# Mutational analysis of a minibinder against MsrB

The target was peptide methionine sulfoxide reductase MsrB from Herminiimonas arsenicoxydans.

Target sequence: MTEKVIKTDAEWRAMLDDEEYDVTRHAATEAPFSGRYWDHHEHGIYTCVCCNTPLFASDAKFDSGCGWPSYFTALNPDNVKEKIDRAYGMIRTEVICNVCDAHLGHVFNDGPPPTGLRYCINSASLRFDATPDLNES

Starting binder sequence: QPRRLRDVQGKFDLEQLSPDRIRATLKKSGKVYSSVREGEVAFIEADGGARMQLALDEDGTARLFP

All structures and changes in binding came from computational modelling, and none was measured.

1. Our calculations indicated that the binder mutations A50I, A55G and F65A together strongly disfavored complex formation. In the parent sequence, A50 lay against target R118 and F65 against target T29 and Y88, while A55 had no stable partner. The candidate could not be placed reliably. Loss of aromatic packing may have contributed, but the three effects were inseparable.

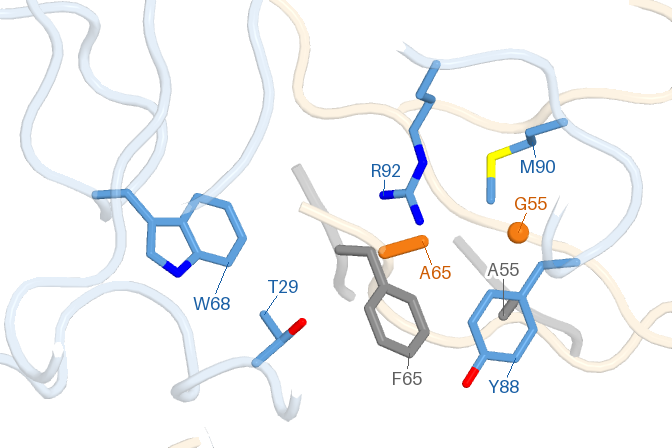
F65A and A55G near target T29, W68, Y88, M90 and R92, with old side chains in gray, new ones in orange and target residues in blue. These views use one predicted model apiece and draw its polar contacts as dashes; the text counts only contacts that most of the models share.

2. With F12V in place, predicted binding was weaker than for the parent sequence. F12, on the binder's first strand, had packed against target F33. No dependable pose emerged, but valine was plausibly too short to preserve this contact.

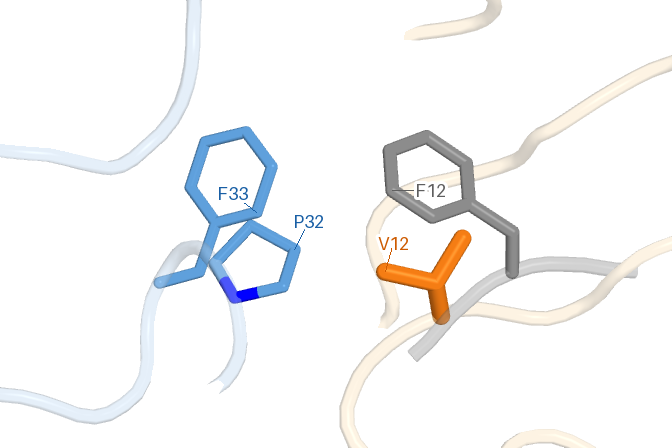
F12V beside target P32 and F33.

3. When the binder carried K11L, its predicted affinity fell. The loop lysine had rested on target A31. Although leucine also offers a nonpolar surface, the candidate's placement was uncertain, and the contacts did not explain the decline.

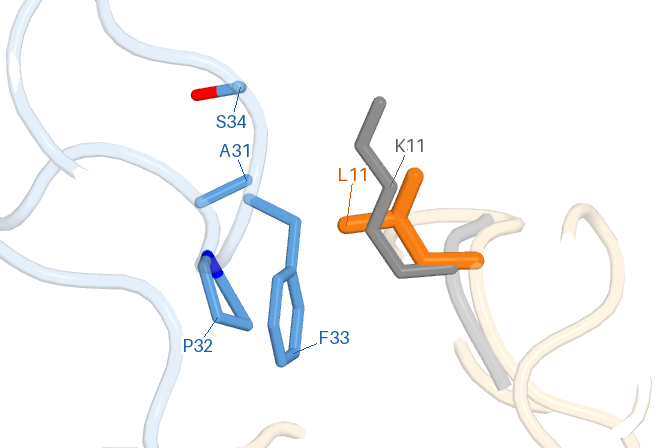
K11L with target A31, P32, F33 and S34.

4. Modelling indicated that G49E disfavored association. G49, on the binder's fifth strand, had only grazed target D110. Charge repulsion or the loss of glycine's backbone freedom could have been responsible, though no reliable complex was available to distinguish them.

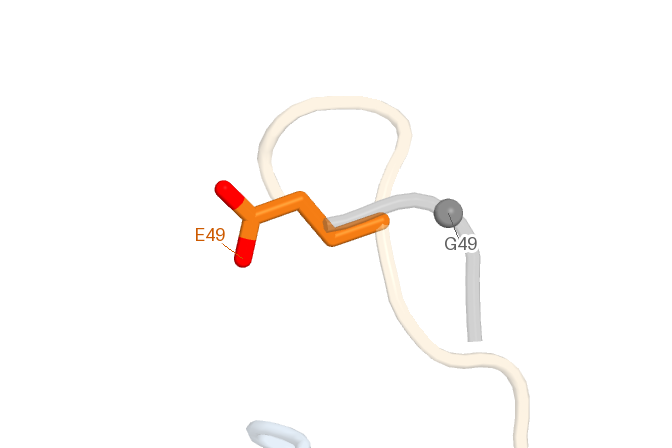
G49E, with no target residue near enough to be drawn.

5. With F12Y, M52D and P66A in place, computed binding was much weaker, and the pose was unresolved. Binder F12 had contacted target F33, and M52 target C66 and W68. The terminal P66 had nestled among target T29, W68, F108 and C120, its backbone hydrogen bonding to target R92. Burying a charge and shrinking the terminal residue were both plausible costs.

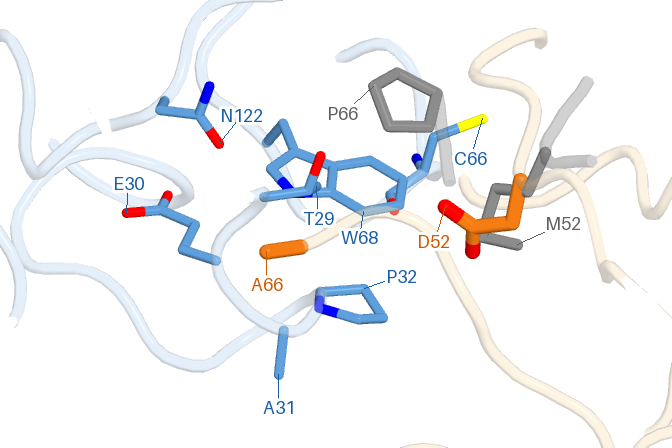
P66A and M52D superimposed on the earlier pose, near target T29, P32, C66 and W68.

6. Once the binder carried A46M, its expected affinity dropped. This fourth-strand alanine had sat against target G65. Methionine gave no trustworthy pose, perhaps because so close an approach to the target backbone left little room for a long side chain.

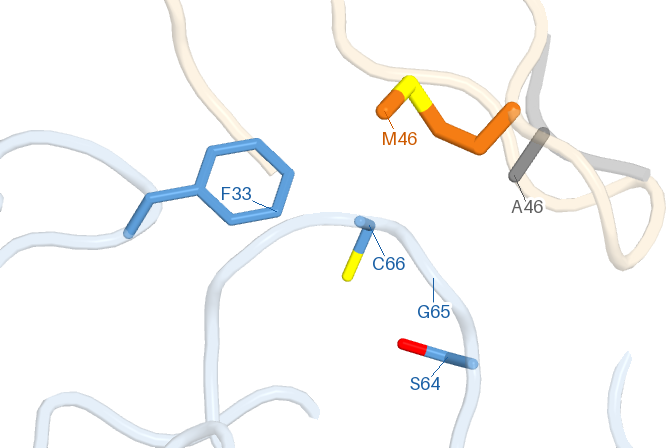
A46M near target F33, S64, G65 and C66.

7. The calculations showed Q9R with M52N strongly disfavoring the complex, whose geometry became uncertain. Binder Q9, in a loop, had touched target A31. This second polar replacement of M52 suggested that target C66 and W68 preferred a hydrophobic partner, although neither replacement was tested alone.

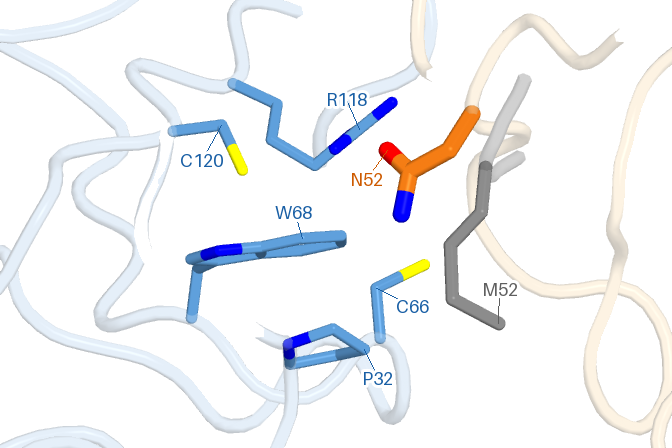
M52N overlaid on the earlier pose, with target P32, C66, W68, R118 and C120.

8. With Y33N and G49A, modelled binding fell far below that of the parent sequence, and no clear pose remained. Binder Y33, on the third strand, had hydrogen bonded to the backbone of target G65. Asparagine lacked the ring's reach and packing surface, but replacing the glycine near target D110 may also have mattered.

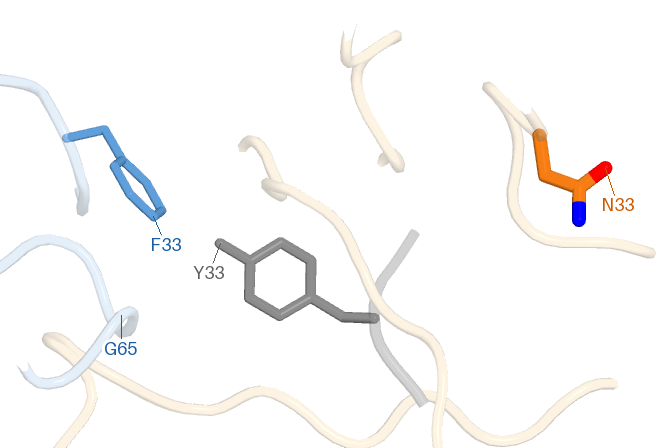
Y33N placed on the earlier pose, beside target F33 and G65.

9. When the binder carried L26V and A50E, its predicted affinity fell sharply. L26, on the binder's second strand, had packed against target F33, and A50 against target R118. Glutamate might have paired with that arginine, yet no convincing complex formed. Crowding at position 50 or shorter reach at 26 could account for this.

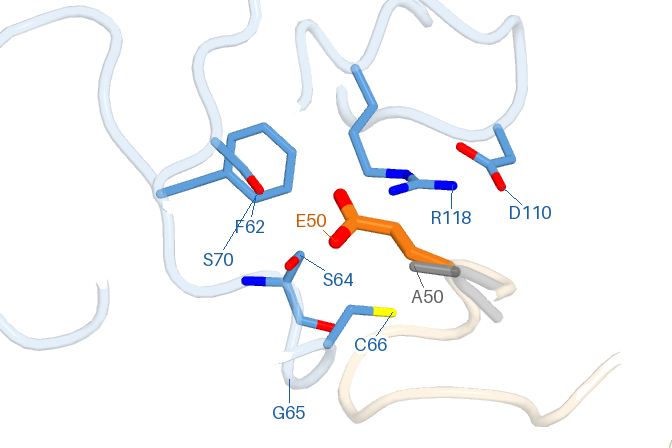
A50E mapped onto the earlier pose, near target S64, D110 and R118.

10. Our calculations indicated that K11V, F65I and P66L together favored complex formation, and this candidate became the parent sequence. Binder V11 met target P32 instead of A31, while I65 kept target Y88 but lost T29. L66 retained proline's contacts except target F108, adding packing against target G105 and N122 and a backbone hydrogen bond to target H106. Elsewhere, binder Y33 lost its bond to target G65. Fuller occupation of the terminal pocket was a plausible benefit, though no mutation was isolated.

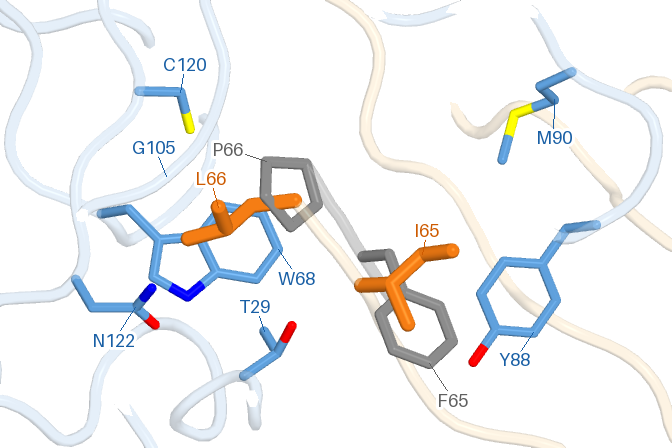
P66L and F65I among target T29, W68, Y88, G105, C120 and N122.

11. With Y33F and L66Q in place, predicted binding was stronger, and both were carried forward. Binder Y33 had only brushed target F33 and G65, whereas phenylalanine packed against the target's F33 ring. Q66 gave up target G105 and H106 but hydrogen bonded to target N122, suggesting that an amide suited this partly polar pocket. Binder M52 also gained target P32, and binder Q53 exchanged packing on target M90 for a hydrogen bond to the backbone of target Y88. Either mutation could have driven the gain.

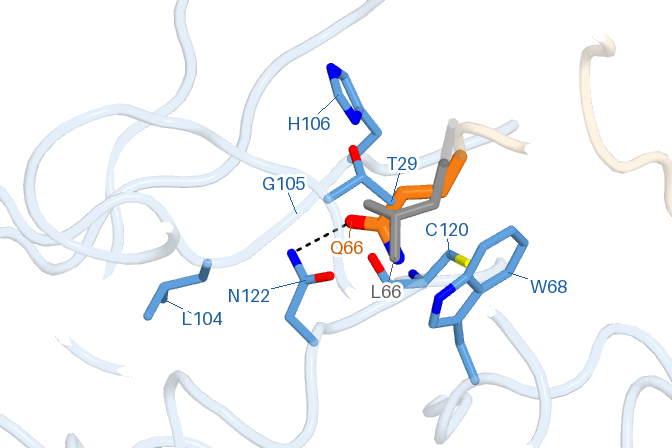
L66Q among target T29, W68, H106, C120 and N122.

12. Once the binder carried A50K, its computed affinity dropped steeply. Lysine kept alanine's contact with target R118 and reached target S64 and D110. However, binder F12 and F33 both lost target F33, binder A46 shifted from target G65 to C66, and binder V11 gained target A31. The longer side chain appeared to displace the binder at the expense of aromatic packing.

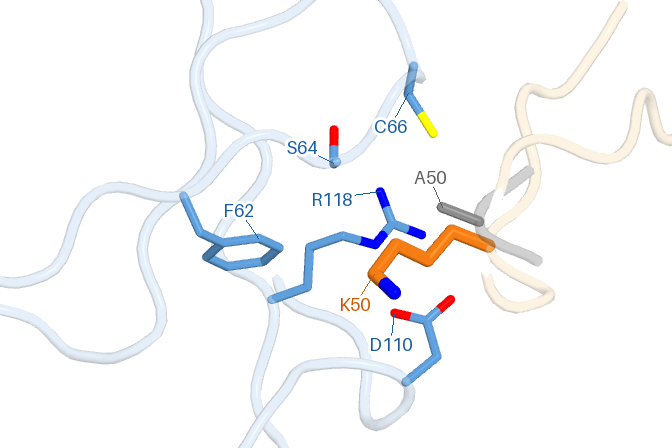
A50K near target S64, D110 and R118.

13. Modelling indicated that A55L favored association, and it entered the parent sequence. This fifth-strand alanine had by then come to rest against target Y88. Leucine kept the same partner and presumably covered more of its ring.

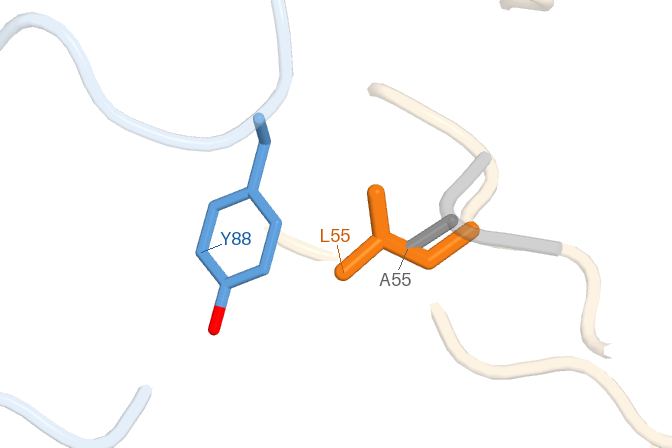
A55L beside target Y88.

14. With A50I alone, predicted binding was much weaker than for the parent sequence. Isoleucine touched target S64 as well as R118, but binder F43 lost target M90, and binder Q53 returned to M90, surrendering its hydrogen bond to target Y88. Since both charged and nonpolar replacements fared poorly, size seemed the likeliest constraint.

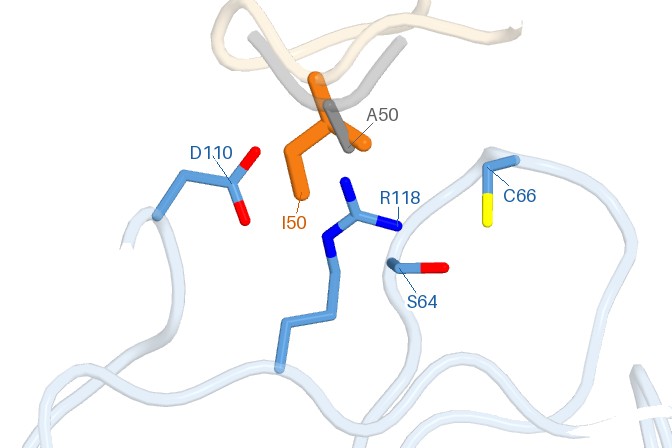
A50I with target S64, C66, D110 and R118.

15. When the binder carried L26D and L64V, its expected affinity fell greatly, and its placement became unreliable. Binder L26 had contacted target F33, and L64, on the sixth strand, target P32. A carboxylate beside the aromatic ring and a shorter side chain beside the proline could each have weakened nonpolar packing.

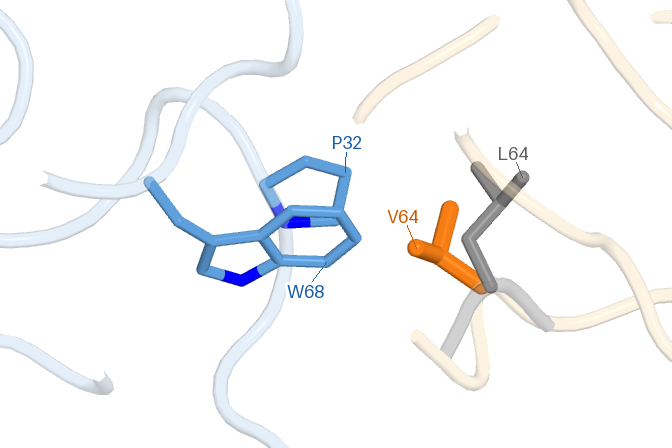
L64V superimposed on the earlier pose, near target P32 and W68.

16. The calculations showed A46E strongly disfavoring the complex. Glutamate only skimmed target G65, where alanine had packed. Binder Q66 gained a hydrogen bond to target H106, but binder F43 lost target M90, and binder Q53 traded its bond to target Y88 for M90 packing. As with methionine, the site apparently lacked room.

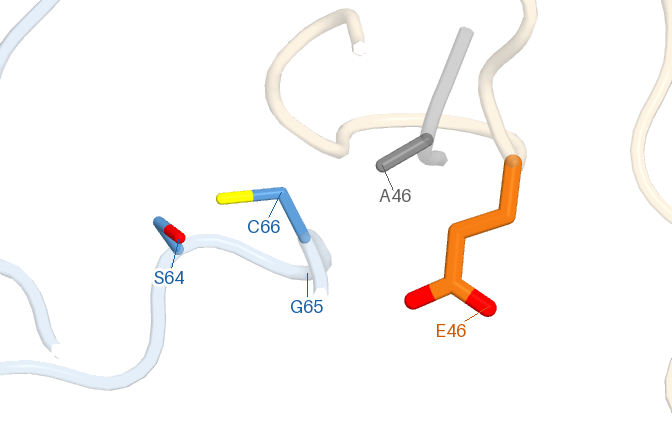
A46E beside target S64, G65 and C66.

17. With Q66K in place, modelled binding was far weaker. Lysine preserved most contacts, including hydrogen bonds to target R92 and N122, and added packing against target I121 and N122. It lacked, however, the hydrogen bond that glutamine made to the backbone of target C120 in this parent sequence. That loss, together with partial burial of a charge, probably outweighed the extra packing.

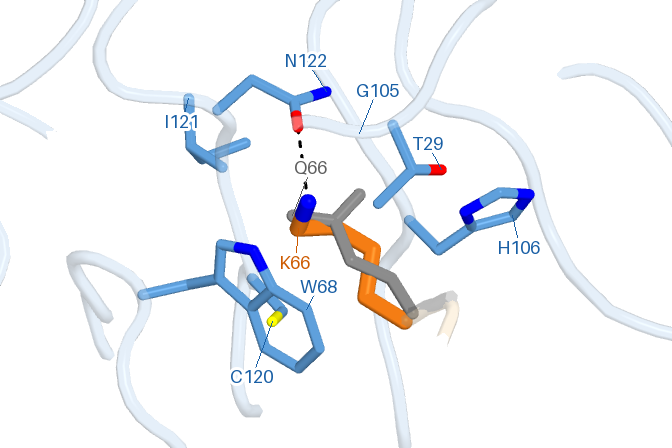
Q66K among target T29, W68, C120, I121 and N122.

The best design combined K11V, Y33F, A55L, F65I and P66Q. Its interface was modelled with confidence, and it was predicted to bind far better than the starting design.

Final binder sequence: QPRRLRDVQGVFDLEQLSPDRIRATLKKSGKVFSSVREGEVAFIEADGGARMQLLLDEDGTARLIQ

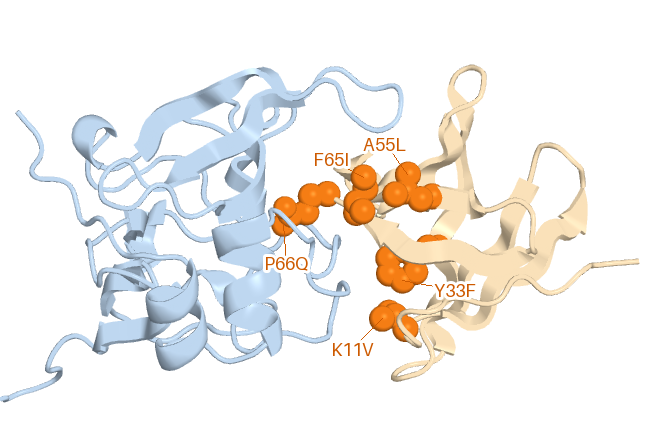
The final complex, with the target in pale blue, the binder in pale orange and side chains differing from the start as orange spheres.

Overall, the predictions favored nonpolar coverage of two target regions. Binder V11, F12, L26, F33 and L64 covered target P32 and F33, while binder V41, F43, L55 and I65 covered target Y88 and M90, supported by hydrogen bonds to Y88 from binder Q53 and R63. The hydrophobic binder M52 linked the first region to target C66 and W68. At binder position 66, the favored design had a neutral glutamine that packed against target W68 and hydrogen bonded to target R92, C120 and N122. Of the retained mutations, only A55L was shown to help on its own.

The predictions also favored keeping alanine at binder positions 46 and 50, opposite target G65 and R118, and glycine at 49. They argued against enlarging these residues, shrinking binder F12, or placing leucine at 11 or lysine at 66. Polar replacements at binder positions 26 and 52 also appeared unfavorable, although that evidence came only from combined mutations.